Client: The target is a NUDIX hydrolase from Dyadobacter: MRVRACGICIRDERILMVRHQLYGADEPFWSPPGGGVQLGEPTTLALVREIAEETGLKAEVGRLLFVNEHIQLPLHAIELFFEVLQFQGDITTGIDPELAAGEQIIEDVAFLAIDEIKRLKPTQVHSLFTNLNSLQDIFEINKYIPAN

The starting design is a 79-residue minibinder: SRRARRRAALERTRARIEDPDFTLQDLLDAVAEIFGPRSRAYEALLDNLDLFPQSPSGDDREHFKRFARFFIERLLRQQ

Computed backbone of the complex, before any changes:
């Protein structure tokens, strides 16, 4: 079982998203910045670290918005989604320093509008976004999204 | 040599992906056997799989196979 911390970073009606190369160079996968919480690492510090590593931004983490449970046996993840209150710096596409060059999957970092997200296929974006009508709907999620 | 053994094992795994019965557990087991269950390669696999979408559509198996092919090809380029 894994714990991930994820950030909801909104600016000018756009949300910060990270483009991953999961299926090959010609198909995107977009998700909010985030990653695994390490043993002994406070969760909000893990999120600050992941945002800095992936996007170059220095983030001020706010409240927990909701929890998303993802089960695809043998994998089981609990994703904690936090509001990001402020962020500073210029976006730079990050690399994970723990990965070899051929293991890098992050291609791009961008602020996306809801209409851009709605044009993506369900396989091309985090499942959180497949049924949203607006970015404001994220703040209306009631604490827990169960697996299934 | 170790590099040559890893390349050969990765090539066998690439072929196995095309088996209709090839599963997520088979991919995890193969990478753990080739590199070790605490290797950078295995941790990279887990990090990628955490992003893999939950899809209710019938396309899940083909998307998994595309992911698996691409991941194995990345490891082969390092060998």
């Amino acid at each position: 079982m894994r714990v991930r911390a994820c950030g909801i970073c909104i600016r000018d009606e756009r949300i910060l998203m990270v483009r991953h190369q999961l299926y090959g160079a010609d198909e995107p996968f977009w998700s909010p910045p985030g990653g695994g919480v390490q043993l002994g690492e406070p969760t909000t510090l893990a999120l600050v670290r992941e945002i800095a590593e992936e996007t170059g931004l220095k983030a001020e983490v706010g409240r927990l918005l909701f929890v998303n449970e993802h089960i695809q046996l043998p994998l089981h993840a609990i994703e904690l989604f936090f509001e990001v209150l402020q962020f500073q710096g210029d976006i730079t596409t990050g690399i994970d320093p723990e990965l070899a060059a051929g293991e890098q999957i992050i291609e791009d970092v961008a602020f996306l509008a809801i209409d851009e997200i709605k044009r993506l296929k369900p396989t091309q974006v985090h499942s959180l976004f497949t049924n949203l009508n607006s970015l404001q709907d994220i703040f209306e999620i009631n604490k827990y999204i169960p697996a299934n | 040599s170790r590099r040559a053994r890893r390349r050969a094992a990765l090539e066998r795994t690439r072929a196995r992906i095309e088996d209709p019965d090839f599963t997520l557990q088979d991919l995890l087991d193969a990478v753990a056997e080739i590199f070790g269950p605490r290797s950078r390669a295995y941790e990279a696999l887990l990090d990628n799989l955490d992003l893999f979408p939950q899809s209710p559509s019938g396309d899940d198996r083909e998307h998994f196979k595309r992911f698996a092919r691409f991941f194995i090809e990345r490891l082969l380029r390092q060998q």

Where do they meet?

Consultant: The binder's helix 2 rests on target P74 and L75. Helix 3 runs past target R2, R4, H20 and H70, and helix 4 covers target L22 and Y23. All structures and outcomes here are computed, not measured. Each mutant is compared with the parent sequence, the best binder up to that point.

Client: In L24Y/R40M/Q78M, the original L24 lies against target P74 and L75, while R40 and Q78 only graze the target. Is this predicted to strengthen or weaken binding?

Consultant: Predicted to weaken it greatly, leaving no reliable pose. Tyrosine may be too bulky at 24, but the three effects can't be separated.

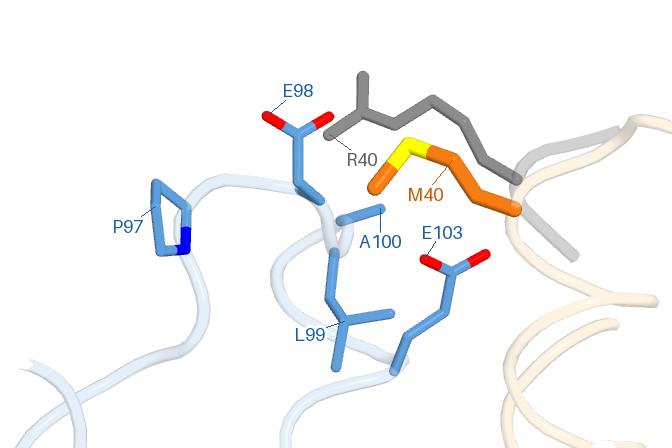
R40M on the earlier design's pose near target E98, A100 and E103, with the old side chain gray, the new one orange and target residues blue. These views use one predicted model apiece and draw its polar contacts as dashes; only those that persist from model to model count as bonds in the text.

Client: P53 sits against target F29 and T123, and G58 has no stable partner. Would P53L/G58A tighten or loosen the grip?

Consultant: Tighten it, by prediction, so this becomes the parent sequence. L53 nestles against target H70, Q72 and L75, and its backbone hydrogen-bonds to H70. A58 brushes target Q72. Replacing proline frees a backbone NH and adds hydrophobic reach, which may explain the gain, though neither mutation appears alone.

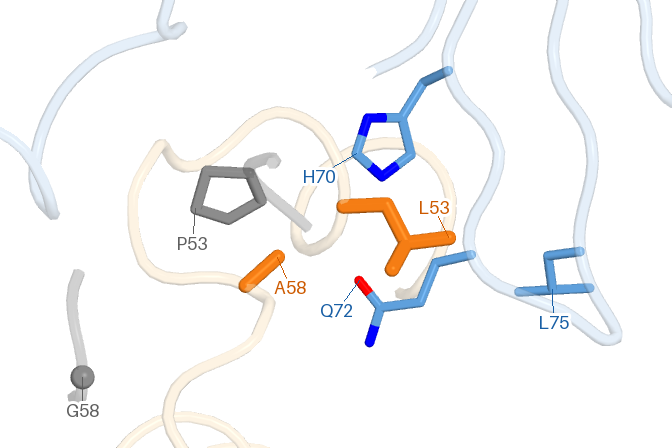
P53L/G58A beside target H70, Q72 and L75, with the old binder laid onto the new pose.

Client: F52 leans on target Y23. Does F52H reduce binding?

Consultant: No, predicted binding increases, and H52 is carried forward. It keeps the ring contact and adds a hydrogen bond to Y23, although binder R66 loses its salt bridge to target E27. A polar ring seems to suit tyrosine, which offers both an aromatic face and a hydroxyl.

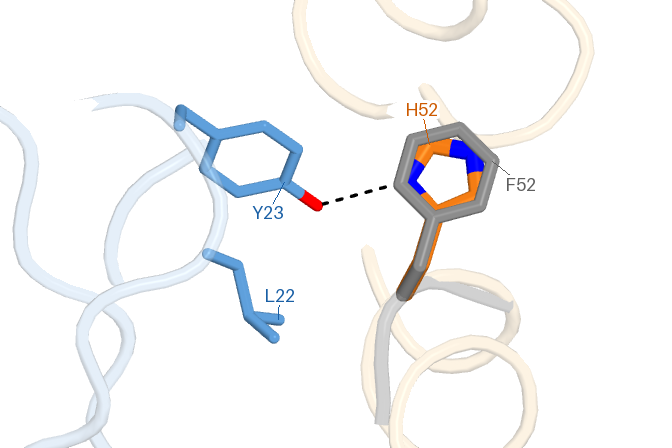
F52H with target L22 and Y23.

Client: L46 touches target R2, and F70 spans target Q21 through G24. Is L46D/F70T a downgrade?

Consultant: Yes, a predicted downgrade. D46 forms a salt bridge with R2, but binder D47 loses its own, so little may be gained. T70 hydrogen-bonds to the G24 backbone but leaves Q21, and probably covers this stretch less well than a ring.

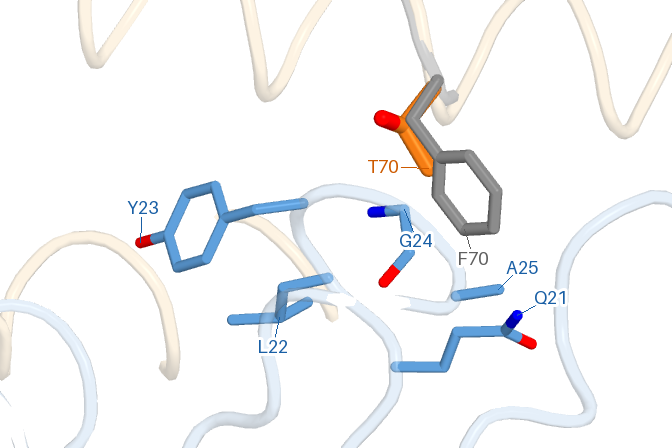
F70T along target Q21 to A25.

Client: S55 and D59 only skim the target, while H63 touches target T123 and hydrogen-bonds to Y23. What happens with S55N/D59K/H63R?

Consultant: Predicted binding improves, and all three enter the parent sequence. N55 hydrogen-bonds to target Y23 and the T123 backbone, and rests on F29. R63 hydrogen-bonds to T123 and forms a salt bridge with target E27, as binder R66 does again. K59 remains peripheral. The added polar pairings plausibly help, but the credit is shared.

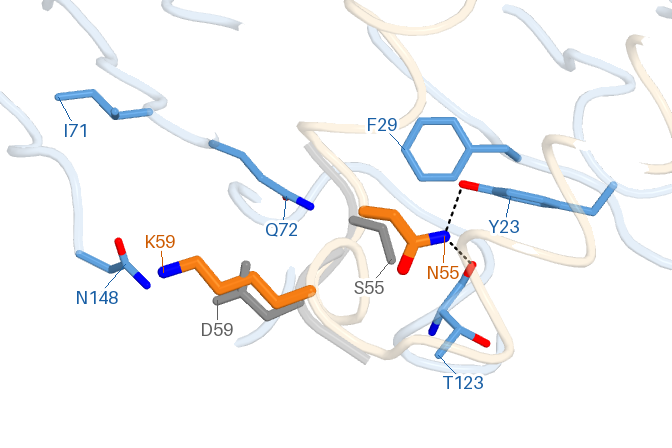
S55N and D59K among target Y23, F29, Q72, T123 and N148.

Client: L28 meets target P74, and L51 meets target H20 and L22. Is the interaction likely to be reinforced by L28I/L51W?

Consultant: No, it is predicted to be undermined. I28 adds target L75, and W51 extends to target S31 and G34, but binder Q54 loses a backbone hydrogen bond to target S127. The large indole may push its neighbours out of position.

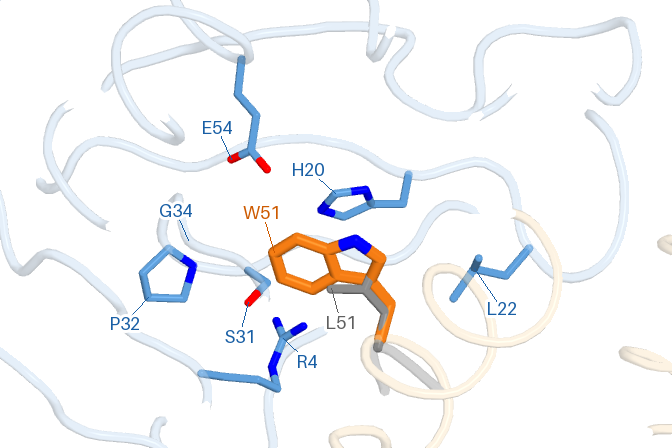
L51W near target H20, L22, S31 and G34.

Client: N48 lies on target L22 and I105, and N55 bonds to target Y23 and T123. Is N48Q/N55P predicted to strengthen or weaken binding?

Consultant: Predicted to weaken it sharply. Q48 keeps its contacts and adds a hydrogen bond to the target G102 backbone. P55 loses both of asparagine's hydrogen bonds and touches target N148 instead, making proline the likelier cause.

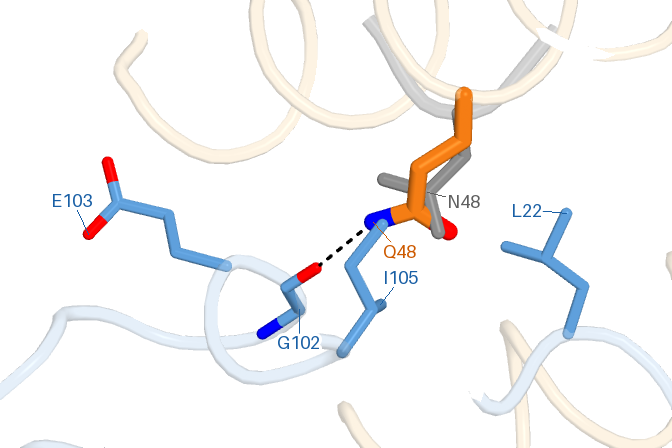
N48Q with target L22, G102 and I105.

Client: Would L24I, at the contact with target P74 and L75, tighten or loosen the grip?

Consultant: Neither, the prediction suggests, so L24 stays. Isoleucine keeps both partners and adds target Q72, while binder L28 slips off P74. Either aliphatic shape seems to serve on this hydrophobic patch.

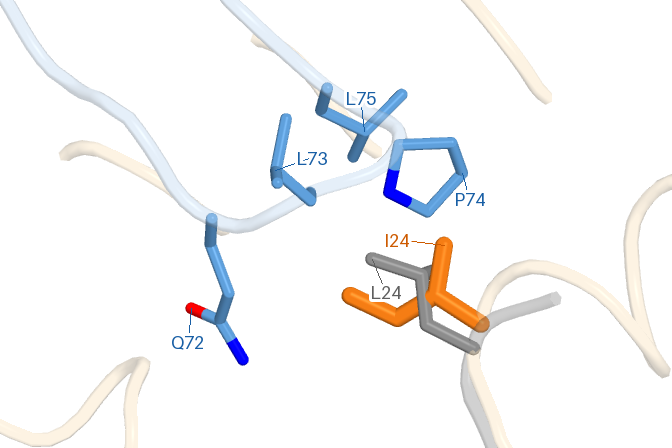
L24I beside target Q72, P74 and L75.

Client: L46 contacts target R2, L51 contacts target H20 and L22, and R74 is at the fringe. Does L46F/L51P/R74M reduce binding?

Consultant: Yes, predicted binding falls steeply, and no convincing pose emerges. Proline at 51 could distort helix 3, which carries much of the interface, though the other mutations may contribute.

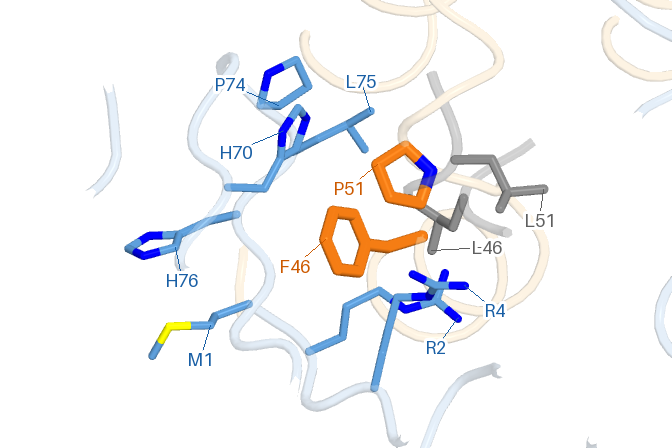
L51P and L46F with target R2, R4, H70 and L75.

Client: D26 has no lasting target contact. Should D26S be considered a downgrade?

Consultant: No, essentially a lateral move in predicted binding, and it isn't kept. Serine doesn't engage the target either, which probably explains the indifference.

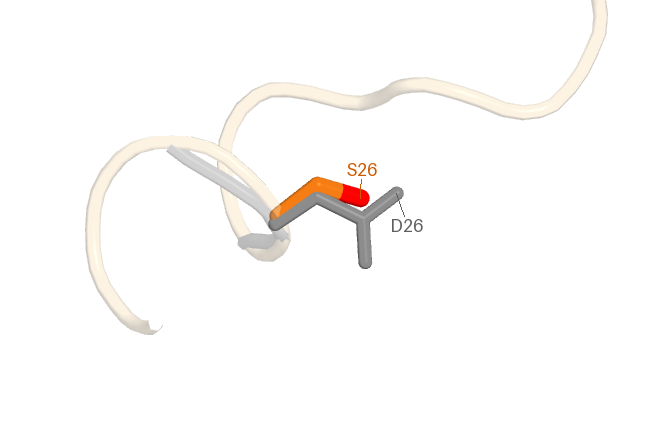
D26S, with no target residue close enough to draw.

Client: L28 rests on target P74, and L49 on target L75. What happens with L28E/L49Y?

Consultant: Predicted binding deteriorates badly, with no dependable pose. A charge and a bulky polar ring replace two leucines facing a hydrophobic patch, and either could spoil the fit.

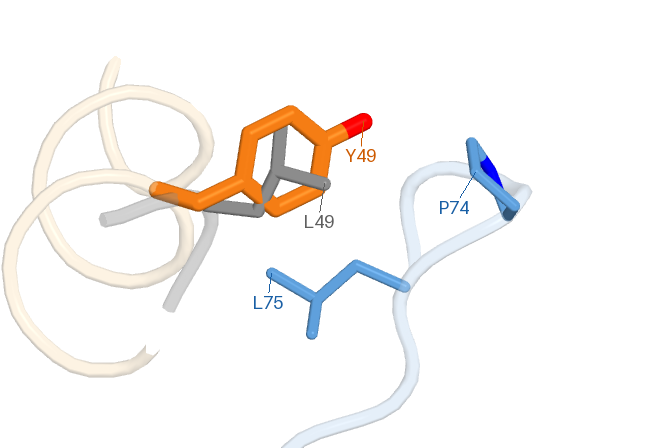
L49Y near target P74 and L75.

Client: D47 pairs with target R2, and R63 with target E27. Q54 hydrogen-bonds to target N68 and H126, and F70 covers target Q21 through G24. Is D47T/Q54L/R63E/F70L likely to reinforce the interaction?

Consultant: No, it is predicted to be severely undermined. Both salt bridges vanish, along with binder R66's to E27. L54 trades side-chain hydrogen bonds for packing, and L70 keeps only L22 and Y23. Putting glutamate near E27 is a plausible cost, but one among several.

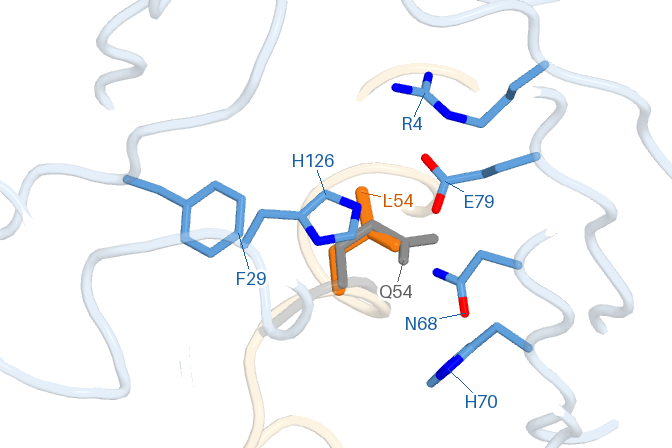
Q54L among target F29, N68, E79 and H126.

Client: Q25 touches target P74, L46 touches target R2, and K59 lightly brushes target Q72. Is Q25F/L46Q/K59L predicted to strengthen or weaken binding?

Consultant: Predicted to weaken it. F25 adds target L73, Q46 stays on R2, and L59 settles on Q72. Binder R40 loses hold of target E98, but the contacts give no clear explanation.

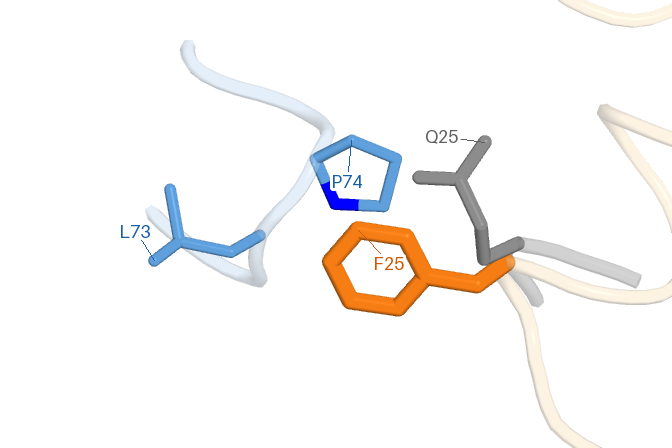
Q25F with target L73 and P74.

Client: E43 has no regular partner, D50 forms a salt bridge with target R2, and L51 lies on target H20 and L22. Would E43I/D50H/L51K tighten or loosen the grip?

Consultant: Loosen it considerably, in the model. I43 remains free, and H50 loses R2, keeping only target R4. K51 gains a hydrogen bond to H20 and a salt bridge to target E54, but leaves L22. Those gains may not repay burying a lysine and removing an acid beside two arginines.

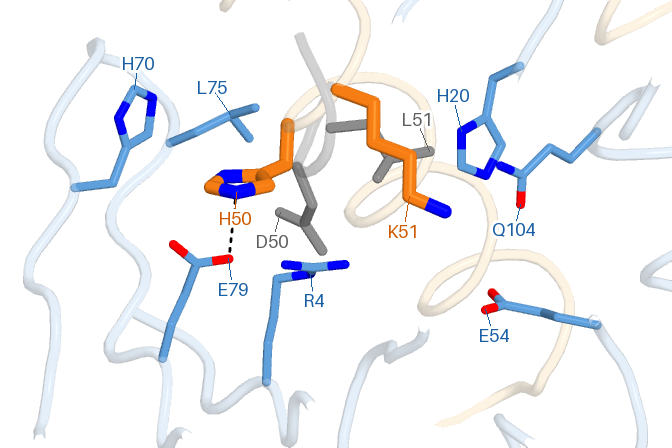
L51K and D50H near target R4, H20 and E54.

Client: Does N48G, at the contact with target L22 and I105, reduce binding?

Consultant: No, predicted binding holds, though N48 stays in the parent sequence. Glycine only grazes L22, so this side chain seems dispensable. That adds to the suspicion on proline in N48Q/N55P.

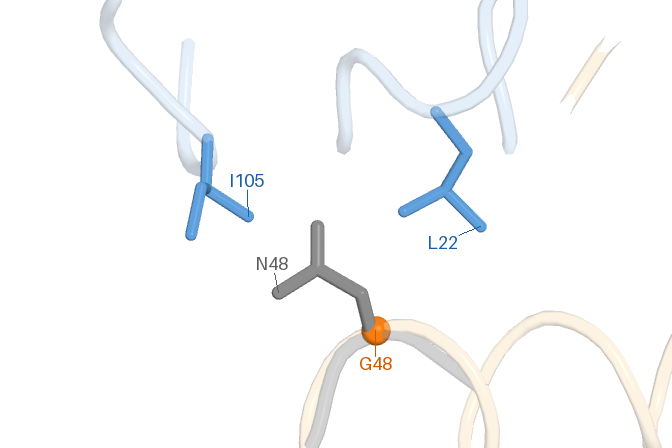
N48G beside target L22 and I105.

Client: R40 now pairs with target E103, L46 and D50 engage target R2, and L49 meets target L75. Is R40L/L46Q/L49T/D50P a downgrade?

Consultant: Yes, a large predicted downgrade, without a trustworthy pose. It removes two salt-bridging residues, shrinks a hydrophobic contact and puts proline in helix 3. Any of these could matter.

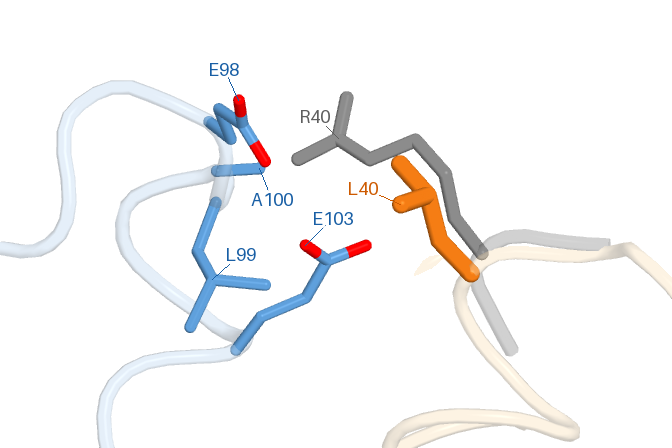
R40L on the earlier design's pose, near target E98, A100 and E103.

Client: Q54 bonds to target N68, H126 and S127. E43 has no partner, S57 skims target T123, and R74 skims target Q21 and G102 through I105. What happens with E43K/Q54A/S57G/R74E?

Consultant: Predicted binding improves, making this the parent sequence. A54 gives up the side-chain hydrogen bonds but still touches H126 and keeps its backbone bonds to S127. E74 rests on I105, and binder N55 now lies against target Y23. K43 and G57 add no contacts. A smaller residue at 54 may let the neighbouring loop settle, though no mutation is isolated.

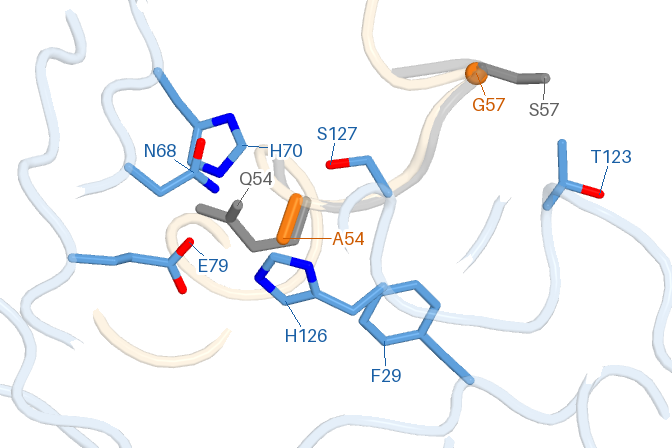
Q54A and S57G with target N68, T123, H126 and S127.

Client: Q25 meets target P74, and A44 lies against target G102 and E103. Is Q25F/A44H likely to reinforce the interaction?

Consultant: No, it is predicted to stay much as it is, and neither mutation is kept. F25 again adds target L73, while H44 only brushes target E103 and I105. The effects may cancel, or both may be small.

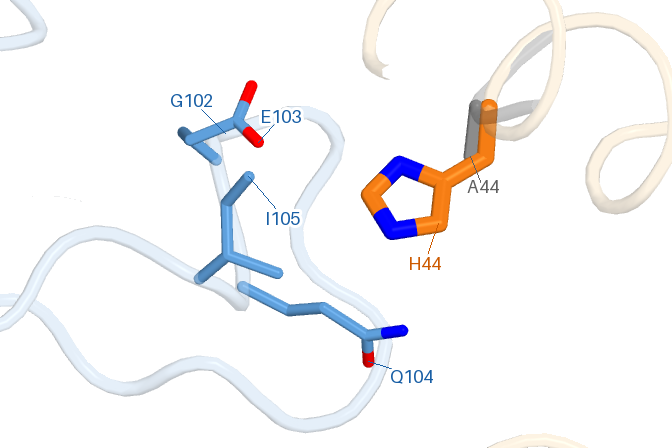
A44H near target G102, E103 and I105.

Client: F71 just grazes target G102. Is F71A predicted to strengthen or weaken binding?

Consultant: Neither; predicted binding stays about the same, and F71 remains. Alanine has no lasting contact, so the ring apparently contributes little at the interface.

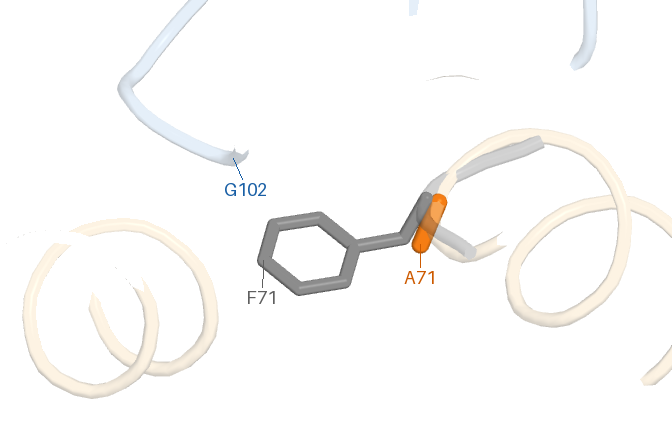
F71A beside target G102.

Client: Which design comes out best overall?

Consultant: The one carrying E43K/F52H/P53L/Q54A/S55N/S57G/G58A/D59K/H63R/R74E. Its predicted binding is far better than the starting design's, with a confidently modelled interface.

Its sequence is: SRRARRRAALERTRARIEDPDFTLQDLLDAVAEIFGPRSRAYKALLDNLDLHLANPGAKDRERFKRFARFFIEELLRQQ

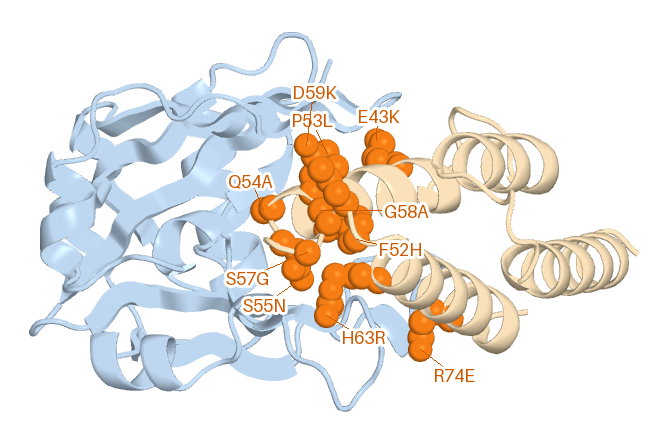
The final complex, with the target pale blue, the binder pale orange and side chains that differ from the start as orange spheres.

Client: What does this target want from a binder?

Consultant: The predictions favor a ring of partners around target L22 and Y23: histidine at 52 and asparagine at 55 for hydrogen bonds, and phenylalanines at 67 and 70 for cover. They favor aliphatic residues at 24, 28, 49 and 53 on target P74 and L75, and leucine at 51 against target H20 and L22. Charges are best matched, with D47 and D50 facing target R2, R63 and R66 facing target E27, and R40 facing target E103. Alanine suffices at 54, where the backbone bonds to target S127, while 26, 48 and 71 tolerate smaller residues.

They disfavor proline at 50, 51 or 55, bulk or charge at 51, smaller residues at 70, and losing the matched charges. Those warnings come from combined mutations, so each is tentative. Extra contacts alone often bring no predicted gain, especially when existing ones are displaced.